The target was a TusA family sulfurtransferase from a Deltaproteobacteria bacterium: MNPPDETLDLTGVPCPQNAARTLMLLARMDSGEVLELIIDDGEPISLVPESIEDEGHEILSQEQLPDGRWRLRVQVD

The starting binder was a nanobody, numbered here sequentially along its chain: QVQLVESGGGLVQAGGSLRLSCAASGFTSDSYIVYWYRQAPGKEREWVAAIDTGVGVTEYADSVKGRFTISRDNAKNTVYLQMNSLKPEDTAVYYCYVRRGSEYWGQGTQVTVSA

Predicted structure:
């Protein structure tokens, strides 16, 4: 698996602040770059992926970590 | 149709202040992210600051932290960039930008900071 171009750890950050911060970072990245994003289980994994896709970015993978958090890899549109 | 109009640019001496405005219209949602970018002659366009108009979350480039403040007036659909302690290296055309399915750029407003 290729290393990401950026990482963002949003552990403990609730919706909608977590989605806003994710979208702000994605918009500053170049098309085709990959962000590795960490978010909590629950509302974050339910809503943040939708926000990402609504902006036109592609979610390459969603993996739940042993501690329950989620690791997403997002390709910038 | 979506429209972004910047204003407030001008000529100012180093150490001075300016406030830029970005008036937005045509958006169907009450929440979107407004970005400020700038482009100096001979340089690539660079991000400066961003604000989510619904949530109020803000972010700043390191080069402007502590000097620039982004804010919003949702009643006017306007985002402001307050620029304090201006330096000659802040000289650039400043653009507001929104990404919402498509990319929307304003026309730009010139900021010139003299030594």
């Amino acid at each position: 698996m290729n290393p990401p171009d950026e990482t963002l750890d949003l552990t403990g950050v609730p919706c909608p602040q977590n989605a806003a911060r994710t979208l702000m970072l994605l918009a500053r990245m170049d098309s085709g770059e990959v962000l590795e994003l960490i978010i909590d289980d629950g509302e974050p994994i339910s809503l943040v992926p939708e926000s990402i896709e609504d902006e036109g970015h592609e979610i390459l993978s969603q993996e739940q970590l042993p501690d329950g958090r989620w690791r997403l890899r997002v390709q910038v549109d | 149709q979506v429209q972004l109009v910047e204003s407030g640019g001008g000529l100012v001496q180093a150490g001075g202040s300016l406030r830029l405005s970005c008036a937005a219209s045509g958006f169907t949602s009450d929440s979107y992210i407004v970005y400020w970018y700038r482009q100096a002659p001979g340089k690539e366009r660079e991000w400066v600051a961003a604000i989510d108009t619904g949530v109020g979350v803000t972010e700043y480039a390191d080069s402007v932290k502590g000097r620039f403040t982004i804010s919003r007036d949702n009643a006017k659909n306007t985002v402001y960039l307050q620029m304090n302690s201006l330096k000659p290296e802040d000289t650039a055309v400043y653009y507001c930008y929104v990404r919402r399915g498509s990319e929307y750029w304003g026309q730009g407003t010139q900021v010139t900071v003299s030594a």

The site centered on a helical stretch of the target, with hydrophobic A20, L23, M24 and A27 lying among charged R21 and R28. Target E55 and D77 offered negative charge nearby. The nanobody began with I33 and Y35 of CDR1 against the helix, CDR2 reaching from target P16 to M24, and R99 of CDR3 paired with target D77. All structures here were predicted, and every verdict on binding was computed from them rather than measured.

The first variant, S31T with V57Y and E103R, was predicted to strengthen binding greatly. In CDR3, E103 had made no lasting contact, whereas arginine formed a salt bridge and a backbone hydrogen bond with target D77, plausibly a better match for an acidic neighbor. In CDR2, Y57 lay against target Q17, R21 and M24, exchanging valine's A20 contact for R21, while binder E59 lost its bridge to R21. Binder position 31 stayed out of contact. No single mutation could be credited, and all three entered the running best.

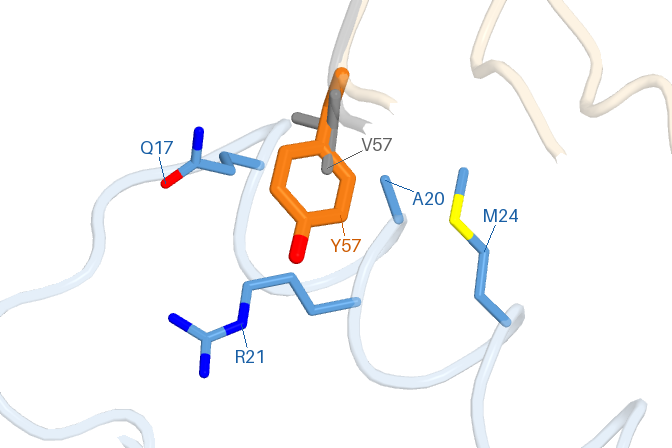
V57Y beside target Q17, A20, R21 and M24, with the old side chain gray, the new one orange and target residues blue, as in all the close-ups. In every panel, a dashed line is a polar contact in that particular model; the description keeps to bonds found in a majority of the models.

I51V with E59G, both in CDR2, was strongly disfavored by the calculation. Binder I51 had only grazed target M24, while E59 had rested on M24 and paired with R28. Glycine removed that side chain and may have loosened the backbone, but the complex could not be modelled reliably, so the cause remained uncertain.

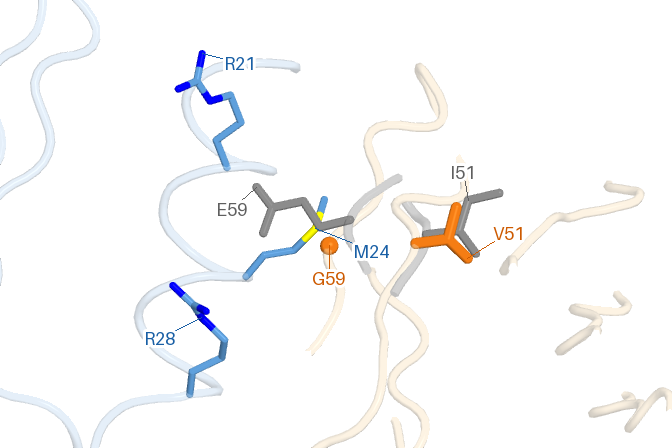
E59G and I51V with target R21, M24 and R28.

Combining I33W, A50I and R99Y was predicted to weaken binding severely, and again no dependable arrangement emerged. Binder I33 had sat against target L23 and M24, and A50 against M24, so larger residues may have crowded the helix. Tyrosine also lacked the charge with which R99 had engaged target D77.

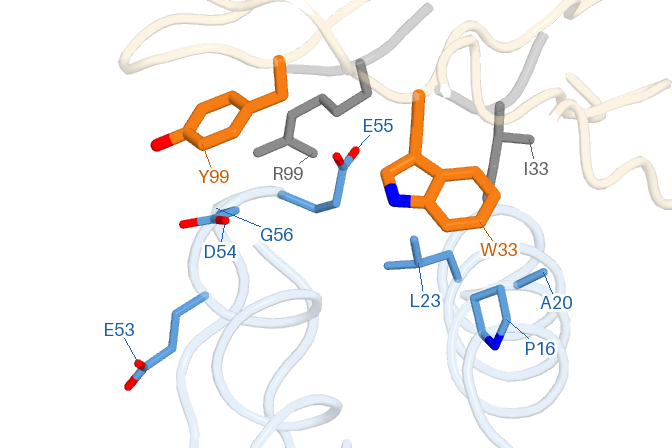
R99Y and I33W with target residues including A20, L23 and E55.

Y35L, on its own, was favored. The CDR1 tyrosine had hydrogen-bonded to the backbone of target L23 and touched M24 and A27, whereas leucine settled against A27 and R28. Binder R100 gained a salt bridge to target E55, although R103 lost its bridge to D77 and R99 eased away from E55. A smaller nonpolar side chain apparently let the interface seat better, even at the cost of a hydrogen bond. L35 was carried forward.

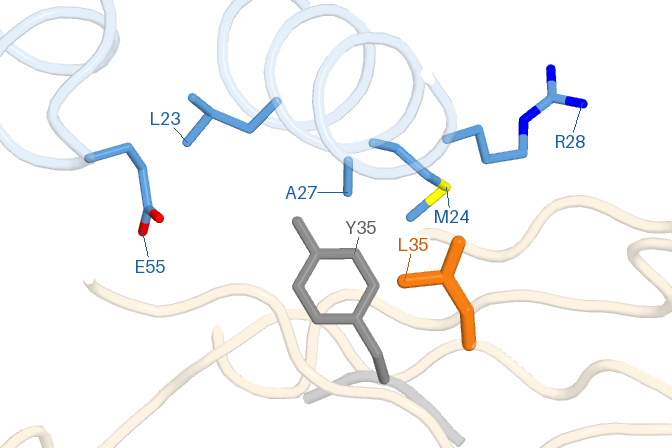
Y35L with target L23, M24, A27, R28 and E55.

The calculation went heavily against L35Y, Y57V and R100Q together. The two reversions restored their original contacts, with Y35 bonding to the backbone of target L23 and V57 touching Q17, A20 and M24. Glutamine lost R100's salt bridge to target E55, and binder R99 let go of the E55 backbone. Undoing the favored leucine and losing hold of E55 could both have contributed.

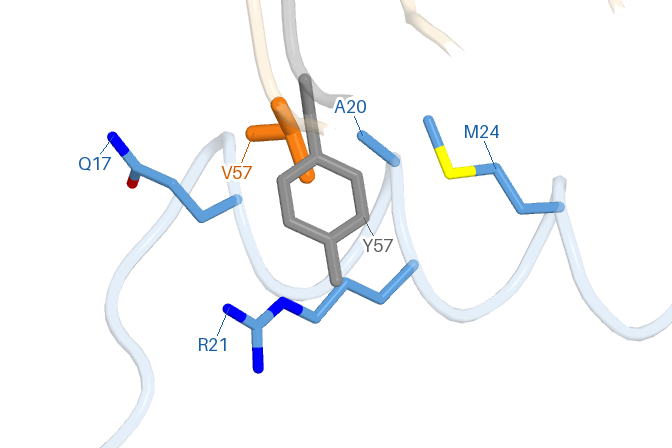
Y57V with target Q17, A20, R21 and M24.

R99K with R103E was predicted to weaken binding. Lysine kept a hydrogen bond to the backbone of target D77, but not R99's salt bridge to it or the bond to the E55 backbone. Glutamate gave up R103's bond to the D77 backbone. Arginine can donate hydrogen bonds in several directions, which may explain why merely keeping a positive charge at 99 did not preserve the network.

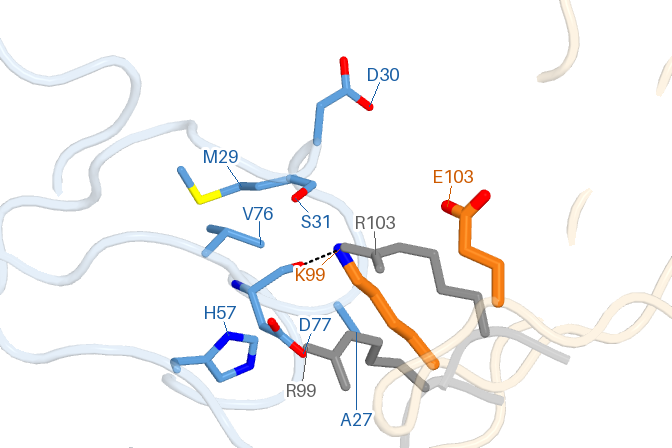
R99K and R103E with target residues including A27, H57 and D77.

A variant carrying L35V, A50L and G101V was sharply disfavored and yielded no trustworthy model of the complex. Binder L35 had contacted target A27 and R28, A50 had met M24, and G101 had skimmed E55 and D77. Added bulk at 50 or 101 might have obstructed the approach, but the mutations could not be separated.

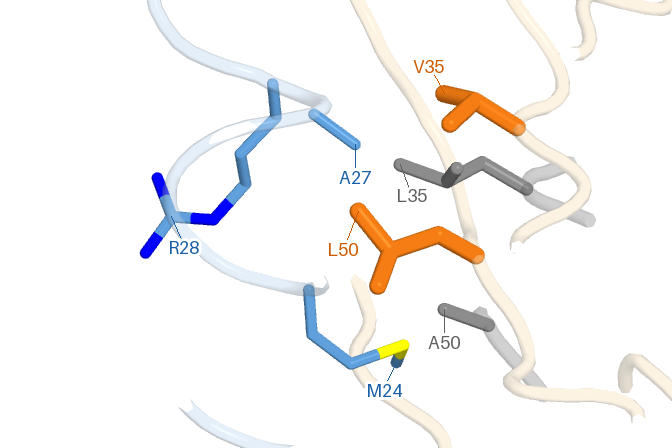
L35V and A50L with target M24, A27 and R28.

Weaker binding was also predicted for I33L, I51L and R99H. The leucines reproduced the isoleucines' contacts, 33 with target L23 and M24, and 51 faintly with M24. Histidine, shorter than arginine and mostly uncharged, only brushed target E55, H57 and D77. The loss of R99's hydrogen bonds and salt bridge was the most visible explanation.

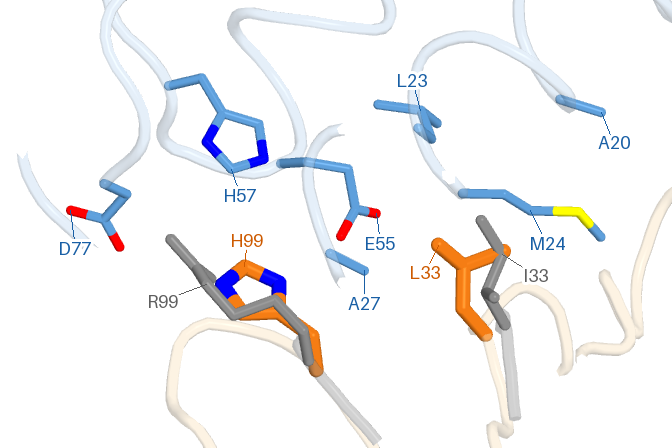
R99H and I33L with target residues including L23, M24, E55 and D77.

Y97F left predicted binding essentially unchanged. Either ring at this CDR3 position just reached target A27, suggesting that the hydroxyl contributed little. Binder R99 picked up a contact with target H57, but the running best kept its tyrosine.

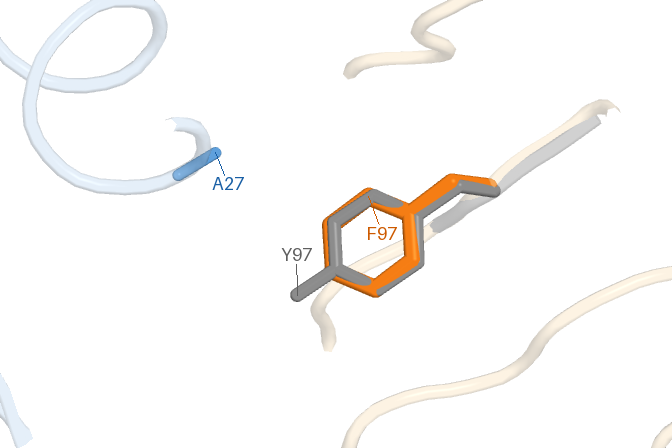
Y97F beside target A27.

The calculation was similarly indifferent to E59Q, which was not retained. Glutamine lay against target M24 just as glutamate had. E59 had no salt bridge in this background, so its length may have mattered more than its charge.

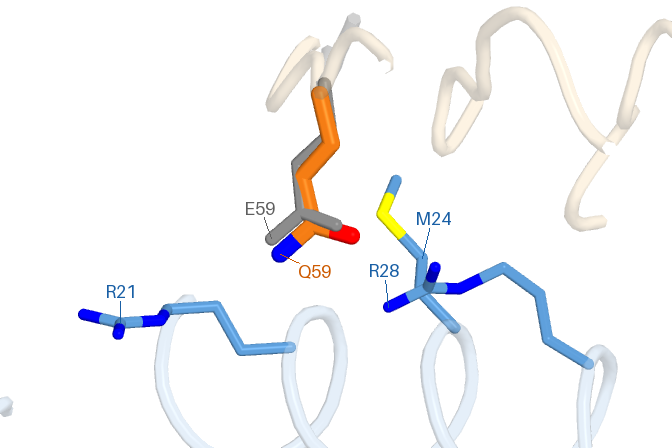
E59Q with target R21, M24 and R28.

I51S alone was disfavored. Both side chains made only glancing contact with target M24, so the interface did not explain the loss. Isoleucine here commonly faces the nanobody's core, and a small polar replacement may have supported CDR2 less well.

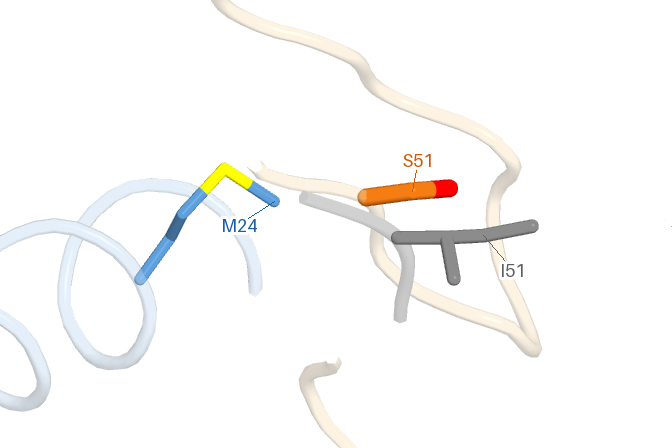
I51S near target M24.

Taken together, L35T, I51S and E59D were predicted to weaken binding greatly. Threonine scarcely reached target A27, where leucine had met both A27 and R28, and S51 stayed marginal to M24. The shorter D59 traded contact with M24 for a salt bridge to R28, and binder R100 lost its bridge to target E55. Fresh contacts from binder I33, V55 and G101 did not compensate. The serine, already disfavored alone, probably bore part of the cost.

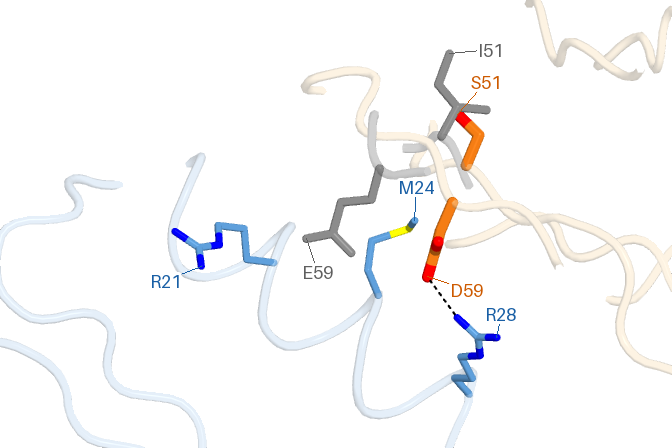
E59D and I51S with target R21, M24 and R28.

Y57R was predicted to weaken binding. Tyrosine had covered target Q17, A20, R21 and M24, but arginine kept only R21 and M24 and brought its positive charge close to that of R21. Repulsion was a likely cause, and binder D52 also lost contact with target A20.

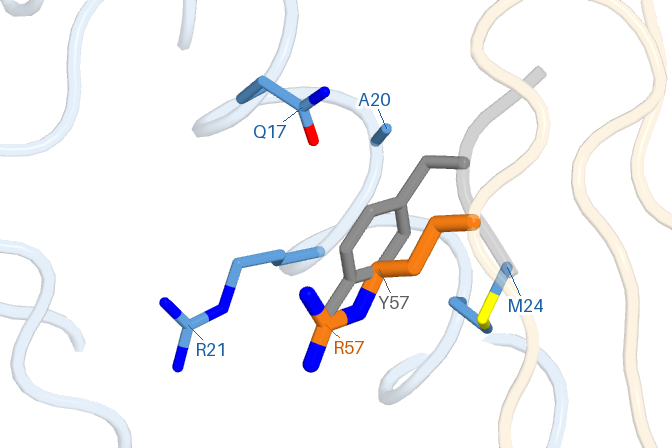
Y57R with target Q17, A20, R21 and M24.

The calculation favored V34A with D52S. Binder position 34 in CDR1 made no persistent target contact before or after. In CDR2, D52 had pressed against target A20, while serine lightly touched A20 and M24, so removing a charge from this hydrophobic surface may have helped. Binder R99 gained a salt bridge to target E55, and L35 lost A27. The benefit belonged to the pair, and both joined the running best.

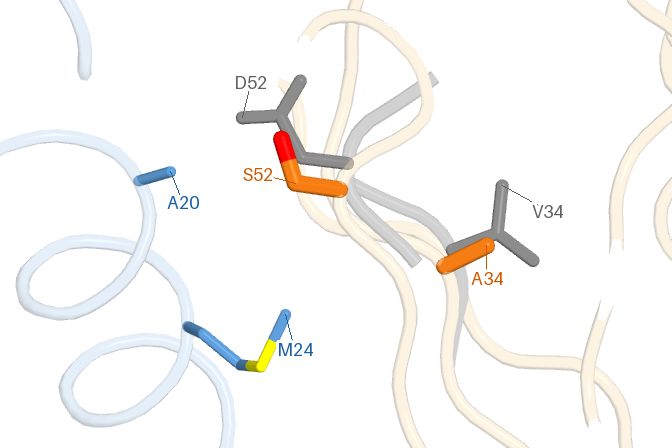
D52S and V34A with target A20 and M24.

For I33F, R100T and G101K, the prediction was much weaker binding. Phenylalanine added target A27 to isoleucine's contacts with L23 and M24, but CDR3 lost much of its grip. T100 gave up arginine's salt bridge and hydrogen bond to target E55, and K101 merely leaned on E55 where glycine's backbone had bonded to it. Binder R99 also lost its bridges to E55 and D77, suggesting that these loop residues worked as a unit.

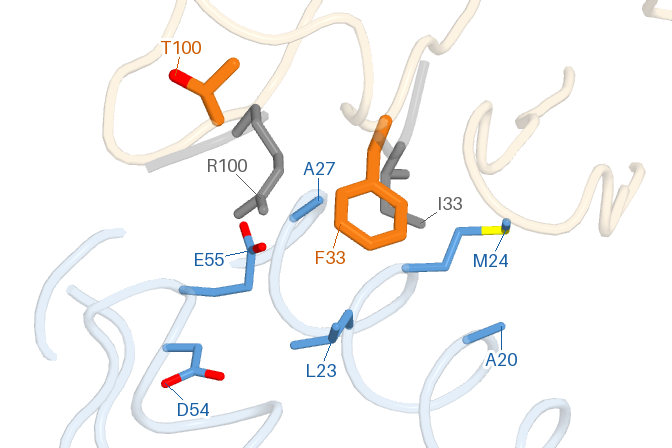
I33F and R100T with target residues including L23, M24, A27 and E55.

A50Q, R99L and R100N were strongly disfavored as a set. Glutamine kept alanine's contact with target M24 and added hydrogen bonds to its backbone and to R28, while binder Y57 and E59 gained polar links to R21 and R28, respectively. However, L99 retained only target A27, N100 disengaged, and binder G101 lost its bond to E55. Gains along the helix apparently could not replace the arginines' hold on E55 and D77.

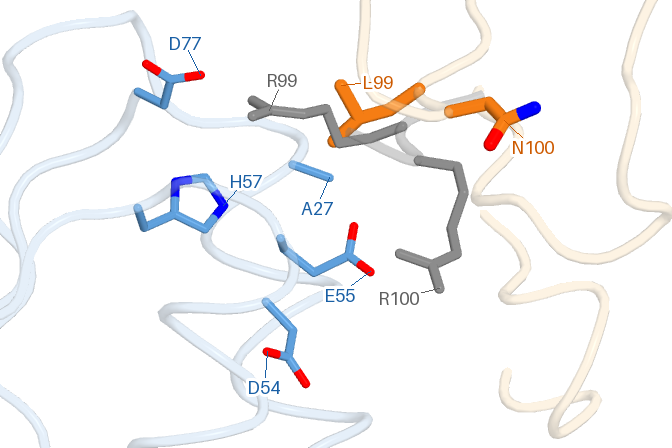
R99L and R100N with target residues including A27, E55 and D77.

L35V, Y57V and Y97F together were predicted to strengthen binding. V35 kept leucine's contact with target R28, and F97 now rested fully against A27. V57 touched Q17, A20 and M24, where tyrosine had by then met only R21 and M24. Binder E59 formed salt bridges to both R21 and R28, perhaps given room by the smaller residue at 57, and S52 closed onto M24. Binder A50 left M24, and R100 released E55. Each valine had appeared in a disfavored variant, and Y97F alone had been neutral, so context evidently mattered. All three were kept.

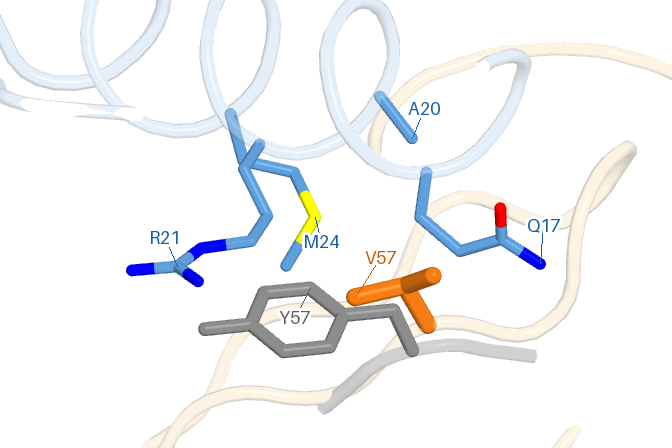
Y57V with target Q17, A20, R21 and M24.

G54A made no appreciable difference to predicted binding. Neither residue at this CDR2 position held a contact with the target, and although the backbone of binder R100 regained a hydrogen bond to target E55, glycine stayed.

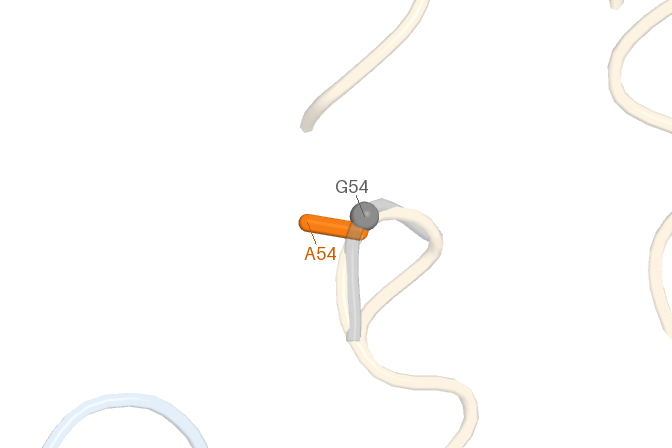
G54A, with no target residue near enough to be drawn.

The best design overall carried S31T, V34A, Y35V, D52S, Y97F and E103R, with position 57 back at valine. Its interface was modelled with confidence, and it was predicted to bind far more strongly than the start: QVQLVESGGGLVQAGGSLRLSCAASGFTSDTYIAVWYRQAPGKEREWVAAISTGVGVTEYADSVKGRFTISRDNAKNTVYLQMNSLKPEDTAVYYCFVRRGSRYWGQGTQVTVSA

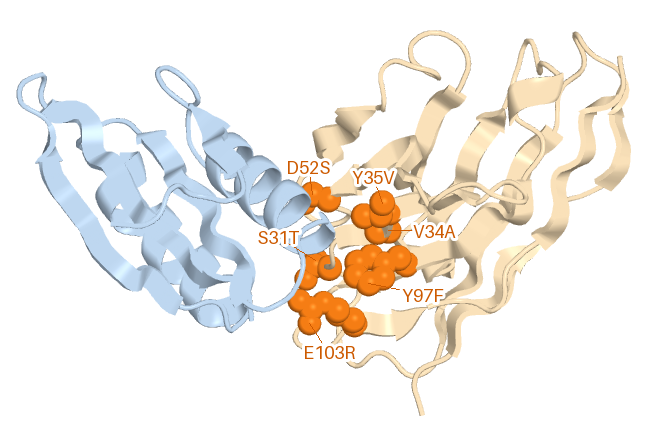
The whole final complex, with the target pale blue, the binder pale orange and side chains that differ from the start as orange spheres.

For this target, the predictions favored a compact, largely nonpolar surface against the helix. Binder I33 covered target L23, M24 and A27, with F97 also at A27, V55 at P16 and A20, and small, neutral S52 at M24. Position 35 did best as leucine or valine, joining framework W47 at target R28. Position 57 accepted valine or tyrosine according to context. Binder E59 reached M24 and paired with R21 and R28, though glutamine had served equally in an earlier background.

At the acidic patch, the predictions favored an arginine-rich CDR3, with R99 bridging target E55 and D77, the G101 backbone bonding to E55, and R103 bonding to the D77 backbone. Every variant that replaced R99 or R100, or enlarged A50, I33 or G101, was disfavored, although those mutations always came with others and R100 had no steady contact in the best design. The clearest things to avoid, each disfavored alone, were arginine at binder position 57 next to target R21 and serine in place of binder I51.